# Designing a small binder for an Ead/Ea22-like family protein

How do you grip a surface made largely of loops? This site on an Ead/Ea22-like family protein offers exposed backbone, small polar side chains, acidic groups and a few aromatic rings. We approach it with the sheet of a 93-residue minibinder.

The target: MTVLPPLTEEDIEAIKSRRDQATPGPWKSFIEAREKTSGSDFIQTEGEDIYLTGATGADQDFIAHARQDIPRLIAEIERLRSISSLDR

The starting binder: MEIEELIEFVMEILNEGYNVSLIFNVDGRIYYVRQRKKNEDSYSVNIEIKDLETKEILARRSVLSVPEEELIDFLRLLLEKFGGESVILKIYQ

A model of the two together, with the target as the first chain:
């Protein structure tokens, strides 16, 4: 069983850099309905729509939600680390 | 429904925050004209063209920031050319 190492400050900064360089959110996943509303599955962004060749609907939903989830997770990590530092 | 009335309805729905697709079947192709409001006077238009028989995607085009007046003019030209009575309208969010 392999245990992943804790995120370093360098890891967190790299993740934040990628978060900040990607097209702004929110991202919203649209899966083509049975009645054919949009022509294709796509992720709506503040910029161009994103089309994912080879992705399942679940893959697309995960990717779109990550745009919102990653900033929230990073903020929670930083909040928890700040609290742990103060308790020392 | 008259073209101008349809345009007014489409603009109302876009301004409420919905996506609107206009779907045309013309000369063996399916045109999906997808629109949404970006901000106060900014809309995006995404066009996807498929072959009616094979469903192959023939083209995709987008315009990311279109002022309201220009969008209205585009919709009028589109509906006049392709026939407003033949359009299928889909509203989704």
């Amino acid at each position: 069983m392999t245990v992943l190492p804790p995120l370093t400050e360098e890891d967190i900064e790299a993740i934040k850099s990628r978060r900040d360089q990607a097209t702004p959110g929110p991202w919203k996943s649209f899966i083509e309905a049975r009645e054919k509303t949009s022509g294709s599955d796509f992720i709506q962004t503040e910029g161009e729509d994103i089309y994912l060749t080879g992705a399942t609907g679940a893959d697309q939903d995960f990717i779109a939600h990550a745009r919102q989830d990653i900033p929230r997770l990073i903020a929670e990590i930083e909040r928890l680390r700040s609290i742990s530092s103060l308790d020392r | 429904m008259e073209i101008e009335e349809l345009i007014e309805f489409v603009m109302e729905i876009l301004n409420e925050g919905y996506n609107v697709s206009l779907i045309f079947n013309v000369d063996g192709r399916i045109y999906y004209v997808r629109q949404r409001k970006k901000n106060e006077d900014s809309y995006s238009v995404n066009i996807e063209i498929k072959d009616l028989e094979t469903k192959e995607i023939l083209a995709r085009r987008s315009v990311l920031s279109v002022p309201e007046e220009e969008l209205i003019d585009f919709l009028r030209l589109l509906l006049e050319k392709f026939g407003g009575e033949s359009v299928i309208l889909k509203i989704y969010q």

Every structure and binding effect here comes from prediction, with no laboratory test. We compare each mutant with the best design so far, the parent sequence. Edited residues always belong to the binder, and the partners they touch belong to the target.

## Histidine in place of Asn19

Asn19, on the first strand, hydrogen-bonds to target Gln44. Here histidine keeps predicted binding steady. It preserves that bond and leans on Phe30, apparently to little benefit, so we keep asparagine.

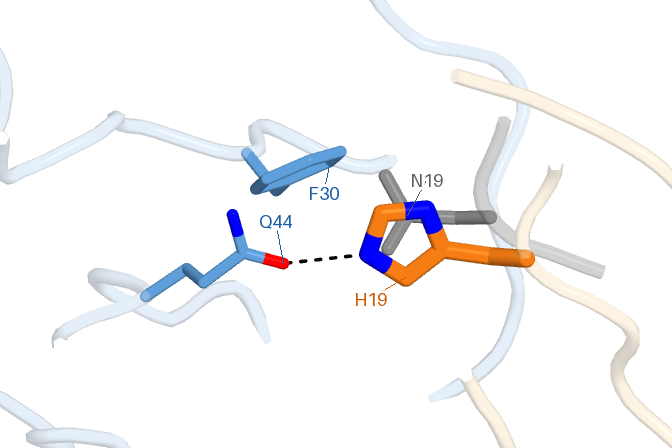
Histidine in place of Asn19 near target Phe30 and Gln44, with the old side chain gray, the new one orange and target residues blue. These views use one predicted model apiece and draw its polar contacts as dashes; only those that persist from model to model count as bonds in the text.

## Asparagine in place of Ser44

Ser44, on the third strand, has no steady partner. With asparagine there, the parent sequence is expected to be outperformed. The longer amide reaches the backbone of target Glu46, probably explaining the gain, although binder Lys38 loses its own bond there. This mutant becomes the parent sequence.

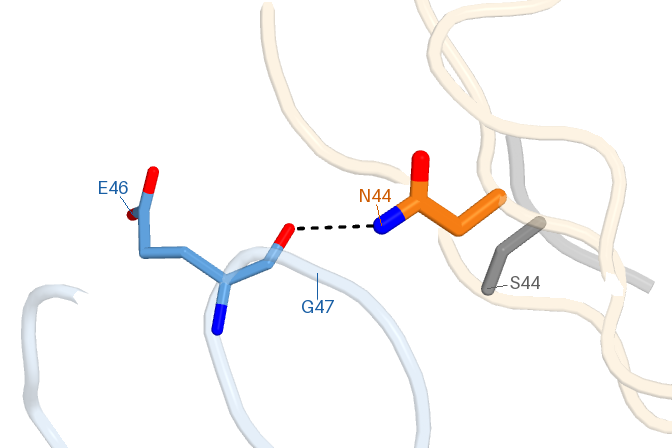
Asparagine in place of Ser44, beside target Glu46 and Gly47.

## Serine in place of Asn44, aspartate in place of Glu48, valine in place of Gln93

Asn44 holds that backbone, binder Glu48 bonds to both backbone and side chain of target Ser40, and Gln93 bonds through its backbone to Lys28. Per the model, this trio probably impairs recognition severely. Valine keeps its bond, but serine lets go and the shorter aspartate misses the Ser40 backbone. Either loss could matter.

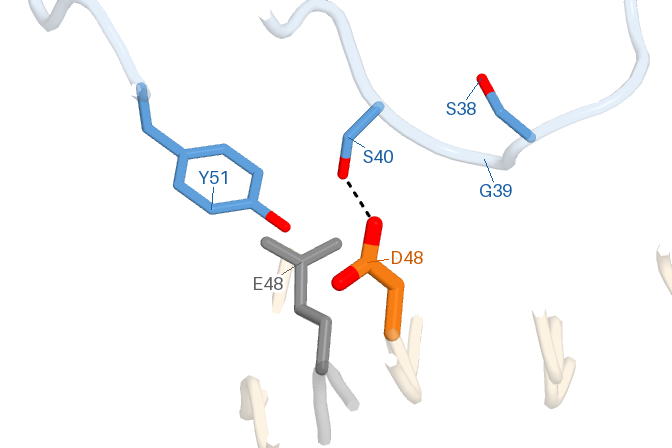
Aspartate in place of Glu48, near target Gly39, Ser40 and Tyr51.

## Isoleucine in place of Tyr92

Tyr92, on the fifth strand, rests against target Phe30 and Thr37. The affinity forecast for this mutant is sharply down. Isoleucine touches both partners, but its branched chain may be a poor substitute for a broad, flat ring.

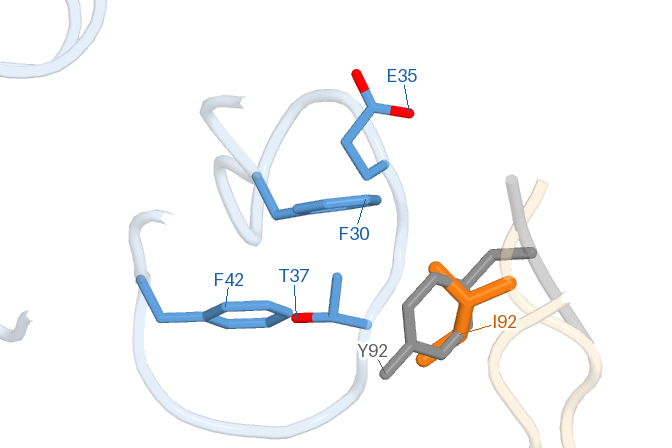
Isoleucine in place of Tyr92, near target Phe30, Thr37 and Phe42.

## Asparagine in place of Ser21, alanine in place of Asn46, valine in place of Ile57

In the parent sequence, Ser21 lacks a steady contact, Asn46 bonds to the backbone of target Asp49, and Ile57 grazes Ser40. The mutant's predicted affinity is higher, and all three edits carry forward. Asn21 bonds to the Thr37 backbone, alanine only brushes Asp49, and valine still grazes Ser40. Binder Tyr92 also gains contact with target Phe42. The new contacts may help, but no edit is tested alone.

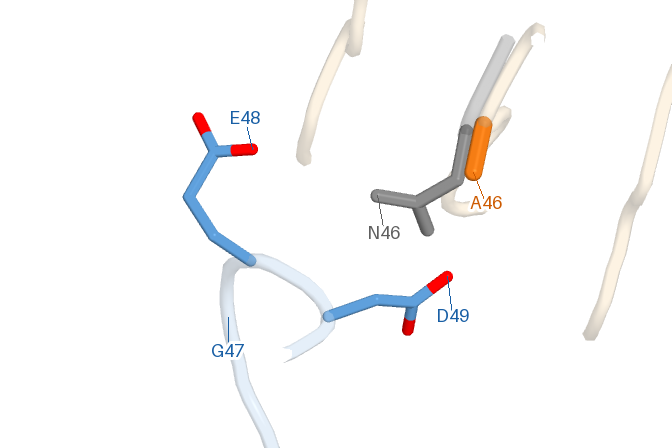
Alanine in place of Asn46, beside target Gly47, Glu48 and Asp49.

## Histidine in place of Arg36, tyrosine in place of Ala46, glutamine in place of Tyr92

Arg36, on the second strand, lies against target Gln44 and bonds to the backbone of Thr45 and Glu46. Ala46 skims Asp49, while Tyr92 covers Phe30, Thr37 and Phe42. Here the edits lower predicted binding steeply. Tyr46 and Gln92 find new hydrogen bonds, but histidine loses arginine's backbone bonds and glutamine leaves Phe42. Those losses plausibly outweigh the gains.

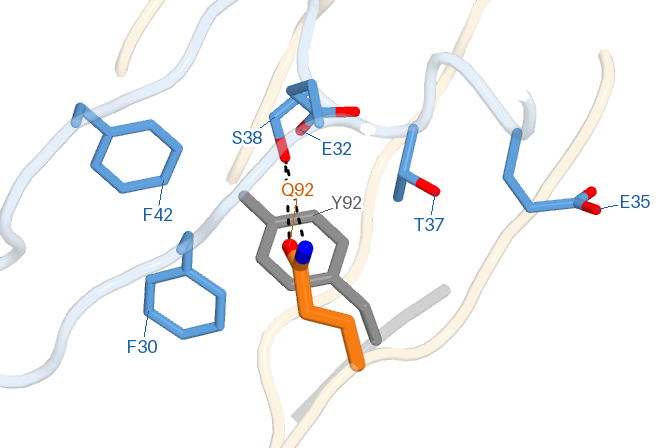
Glutamine in place of Tyr92, near target Phe30, Thr37, Ser38 and Phe42.

## Isoleucine in place of Asn19, alanine in place of Val87, phenylalanine in place of Tyr92

Asn19 bonds to target Gln44, Val87 has no steady partner, and Tyr92 covers its aromatic patch. If these edits go ahead, the parent sequence should be matched, by prediction, so it stays. Isoleucine trades Gln44 for Phe30, alanine remains uninvolved, and phenylalanine keeps all of tyrosine's partners, suggesting that the hydroxyl is dispensable.

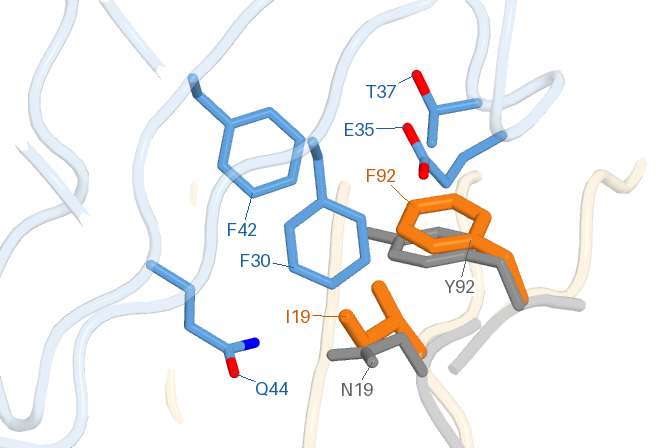
Phenylalanine in place of Tyr92 and isoleucine in place of Asn19, near target Phe30, Thr37, Phe42 and Gln44.

## Isoleucine in place of Val45

Val45, on the third strand, makes no lasting target contact. The model suggests that isoleucine leaves recognition intact. It finds no partner either, and valine stays.

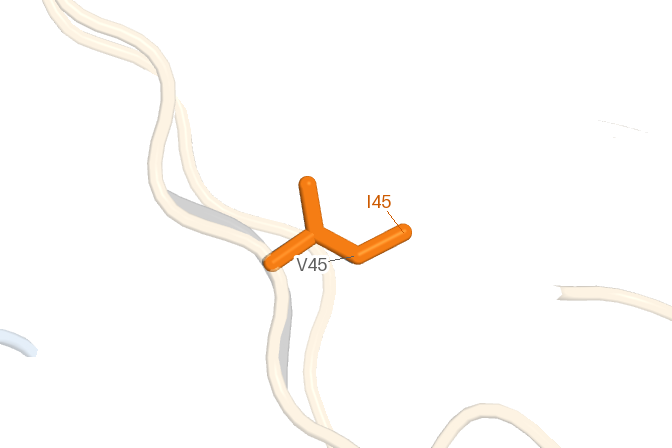
Isoleucine in place of Val45, with no target residue close enough to draw.

## Methionine in place of Lys50

Lys50 hydrogen-bonds to target Ser40. Predicted affinity comes back flat. Methionine settles against Gly39 and Ser40, perhaps making up for the lost bond with packing. We retain lysine.

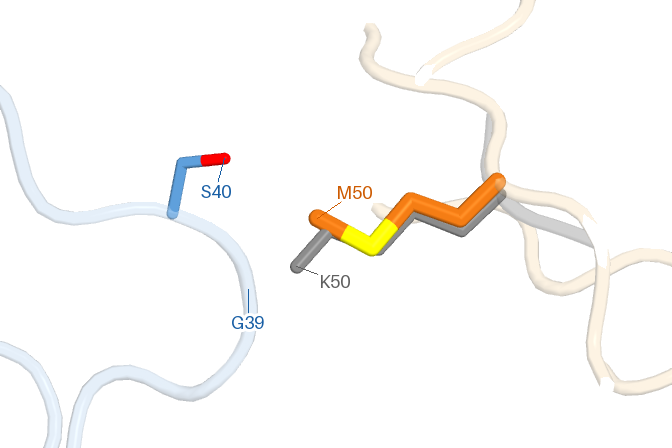
Methionine in place of Lys50, beside target Gly39 and Ser40.

## Valine in place of Ile23, glutamine in place of Arg36, tyrosine in place of Arg60

Ile23 grazes target Ser38, Arg36 holds the Thr45–Glu46 backbone, and Arg60 bonds to Ser40 while lying against Tyr51. This mutant's computed affinity appears far lower. Valine changes little, glutamine reaches only Gln44, and tyrosine keeps Tyr51 but drops Ser40. Losing either arginine's bonds could be responsible.

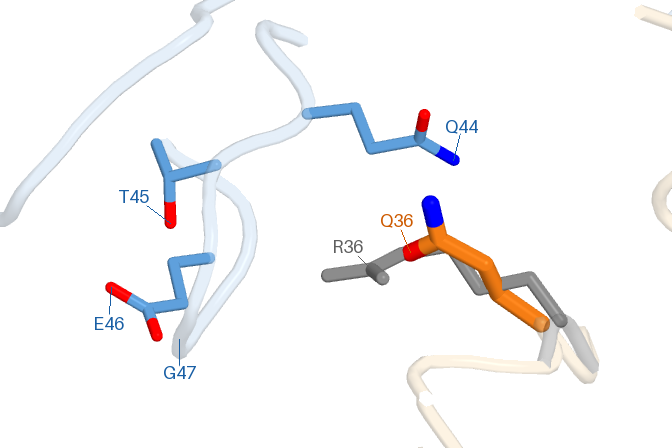
Glutamine in place of Arg36, near target Gln44, Thr45 and Glu46.

## Serine in place of Glu48

Binder Glu48 grips the backbone and side chain of target Ser40. Here serine greatly lowers predicted binding. It scarcely reaches Ser40 or Tyr51, and binder Lys50 also loses its Ser40 bond. Glutamate's length and carboxylate likely support this polar network.

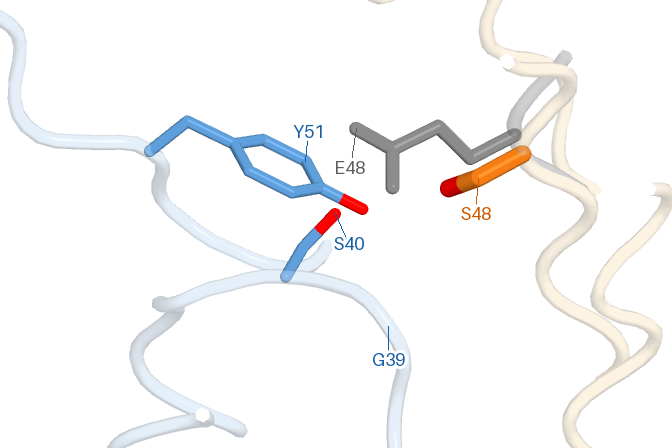
Serine in place of Glu48, near target Gly39, Ser40 and Tyr51.

## Leucine in place of Arg36

Arg36 stretches past target Gln44 to the Thr45–Glu46 backbone. With leucine there, the parent sequence is predicted to be much the better binder. The mutant yields no reliable pose, so its contacts are unknown, but leucine's side chain cannot donate arginine's hydrogen bonds.

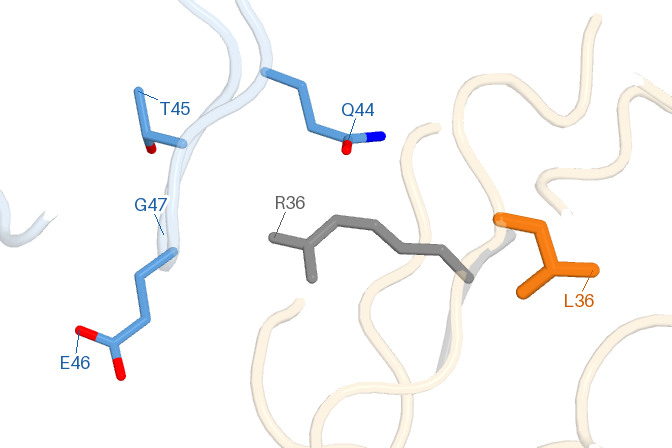
Leucine in place of Arg36, laid onto the earlier design's pose near target Gln44, Thr45 and Glu46.

## Histidine in place of Asn44, histidine in place of Ala46, asparagine in place of Leu64

Asn44 bonds to the target's Glu46 backbone, Ala46 skims Asp49, and Leu64 lies over target Gly47 and Glu48. Per the model, recognition probably suffers badly. His46 gains a bond to Tyr51, but His44 and Asn64 only brush the loop, which may loosen the hold on it.

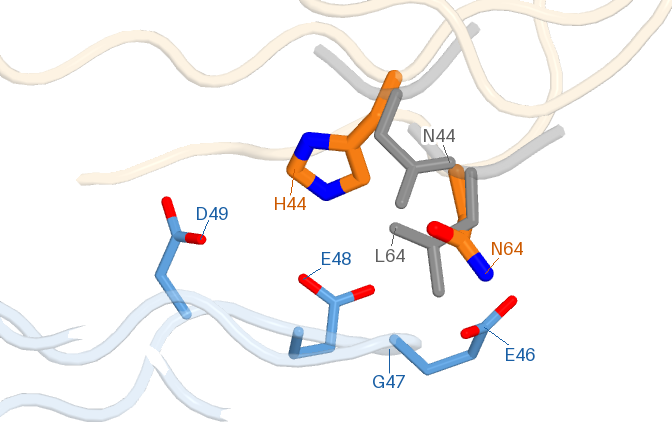
Asparagine in place of Leu64 and histidine in place of Asn44, along target Glu46 to Asp49.

## Arginine in place of Lys90

Lys90 lightly touches target Lys36, Thr37 and Ser38. The affinity forecast is level. Arginine keeps the same charge and faint contacts, so lysine stays.

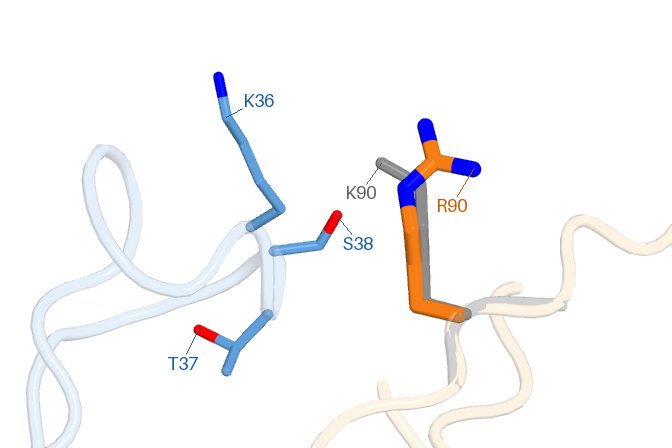
Arginine in place of Lys90, near target Lys36, Thr37 and Ser38.

## Isoleucine in place of Arg34, histidine in place of Arg36, tryptophan in place of Arg60

Arg34 forms a salt bridge with target Asp49, bonds to Tyr51 and rests on Phe42. Arg36 holds loop backbone, and Arg60 links Ser40 and Tyr51. Predicted affinity is far lower, and no trustworthy pose emerges. Removing three long, charged hydrogen-bond donors probably dismantles the interface, though we cannot apportion blame.

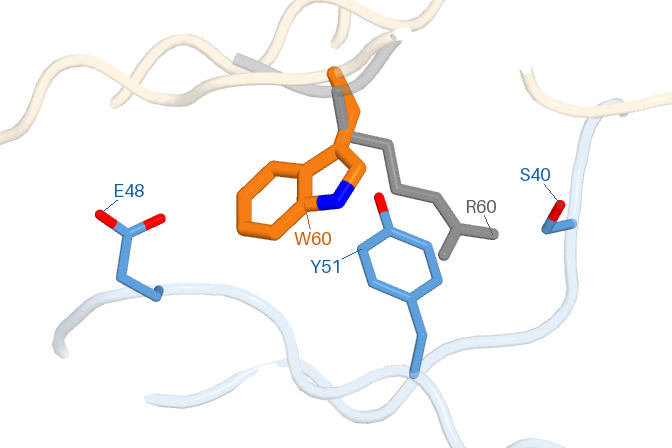
Tryptophan in place of Arg60, laid onto the earlier design's pose near target Ser40, Glu48 and Tyr51.

## Tryptophan in place of Tyr32

Tyr32, on the second strand, lies against target Ser38 and Gly39. Here tryptophan lowers predicted binding sharply. It keeps both contacts and even bonds to the Ser38 backbone, so the contacts do not explain the drop.

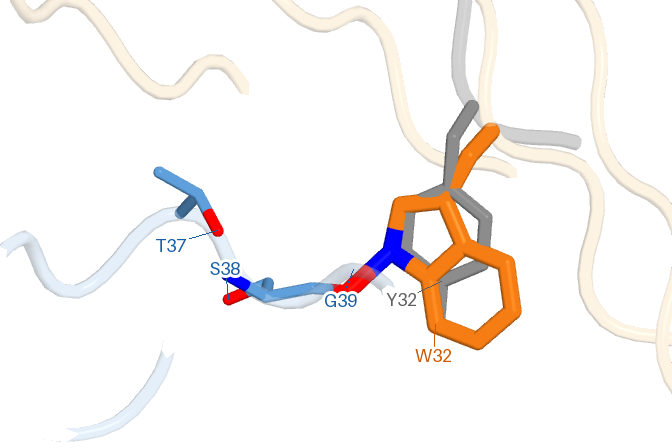
Tryptophan in place of Tyr32, beside target Thr37, Ser38 and Gly39.

## What this target wants

The best design carries Asn21, Asn44, Ala46 and Val57, and is predicted to bind far better than the start.

Its sequence: MEIEELIEFVMEILNEGYNVNLIFNVDGRIYYVRQRKKNEDSYNVAIEIKDLETKEVLARRSVLSVPEEELIDFLRLLLEKFGGESVILKIYQ

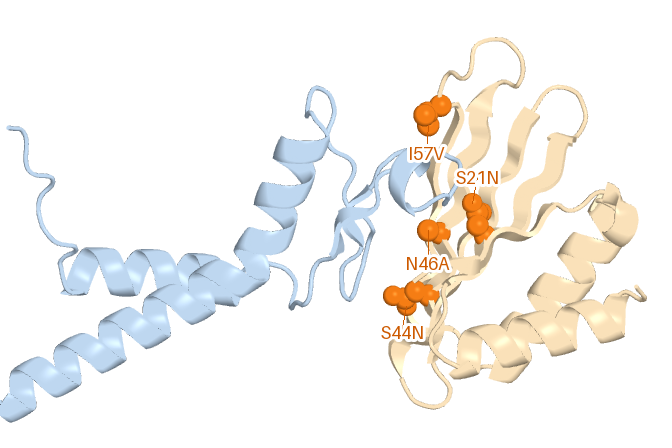
The whole final complex, with the target pale blue, the binder pale orange and side chains that differ from the start as orange spheres.

The predictions favor polar side chains that reach the target's loop backbone: binder Arg36 and Asn44 around target Glu46, binder Glu48 at Ser40, and possibly binder Asn21 at Thr37. They favor an aromatic ring at binder position 92, over target Phe30 and Phe42, and tyrosine over tryptophan at binder position 32. The binder's Arg34, Arg60 and Leu64 look worth keeping, although they are changed only alongside other edits.

Binder positions 19, 45, 50 and 90 tolerate the substitutions tried. Avoid shortening the binder's Arg36 or Glu48, removing the ring at 92, or assuming that an extra hydrogen bond means better predicted binding.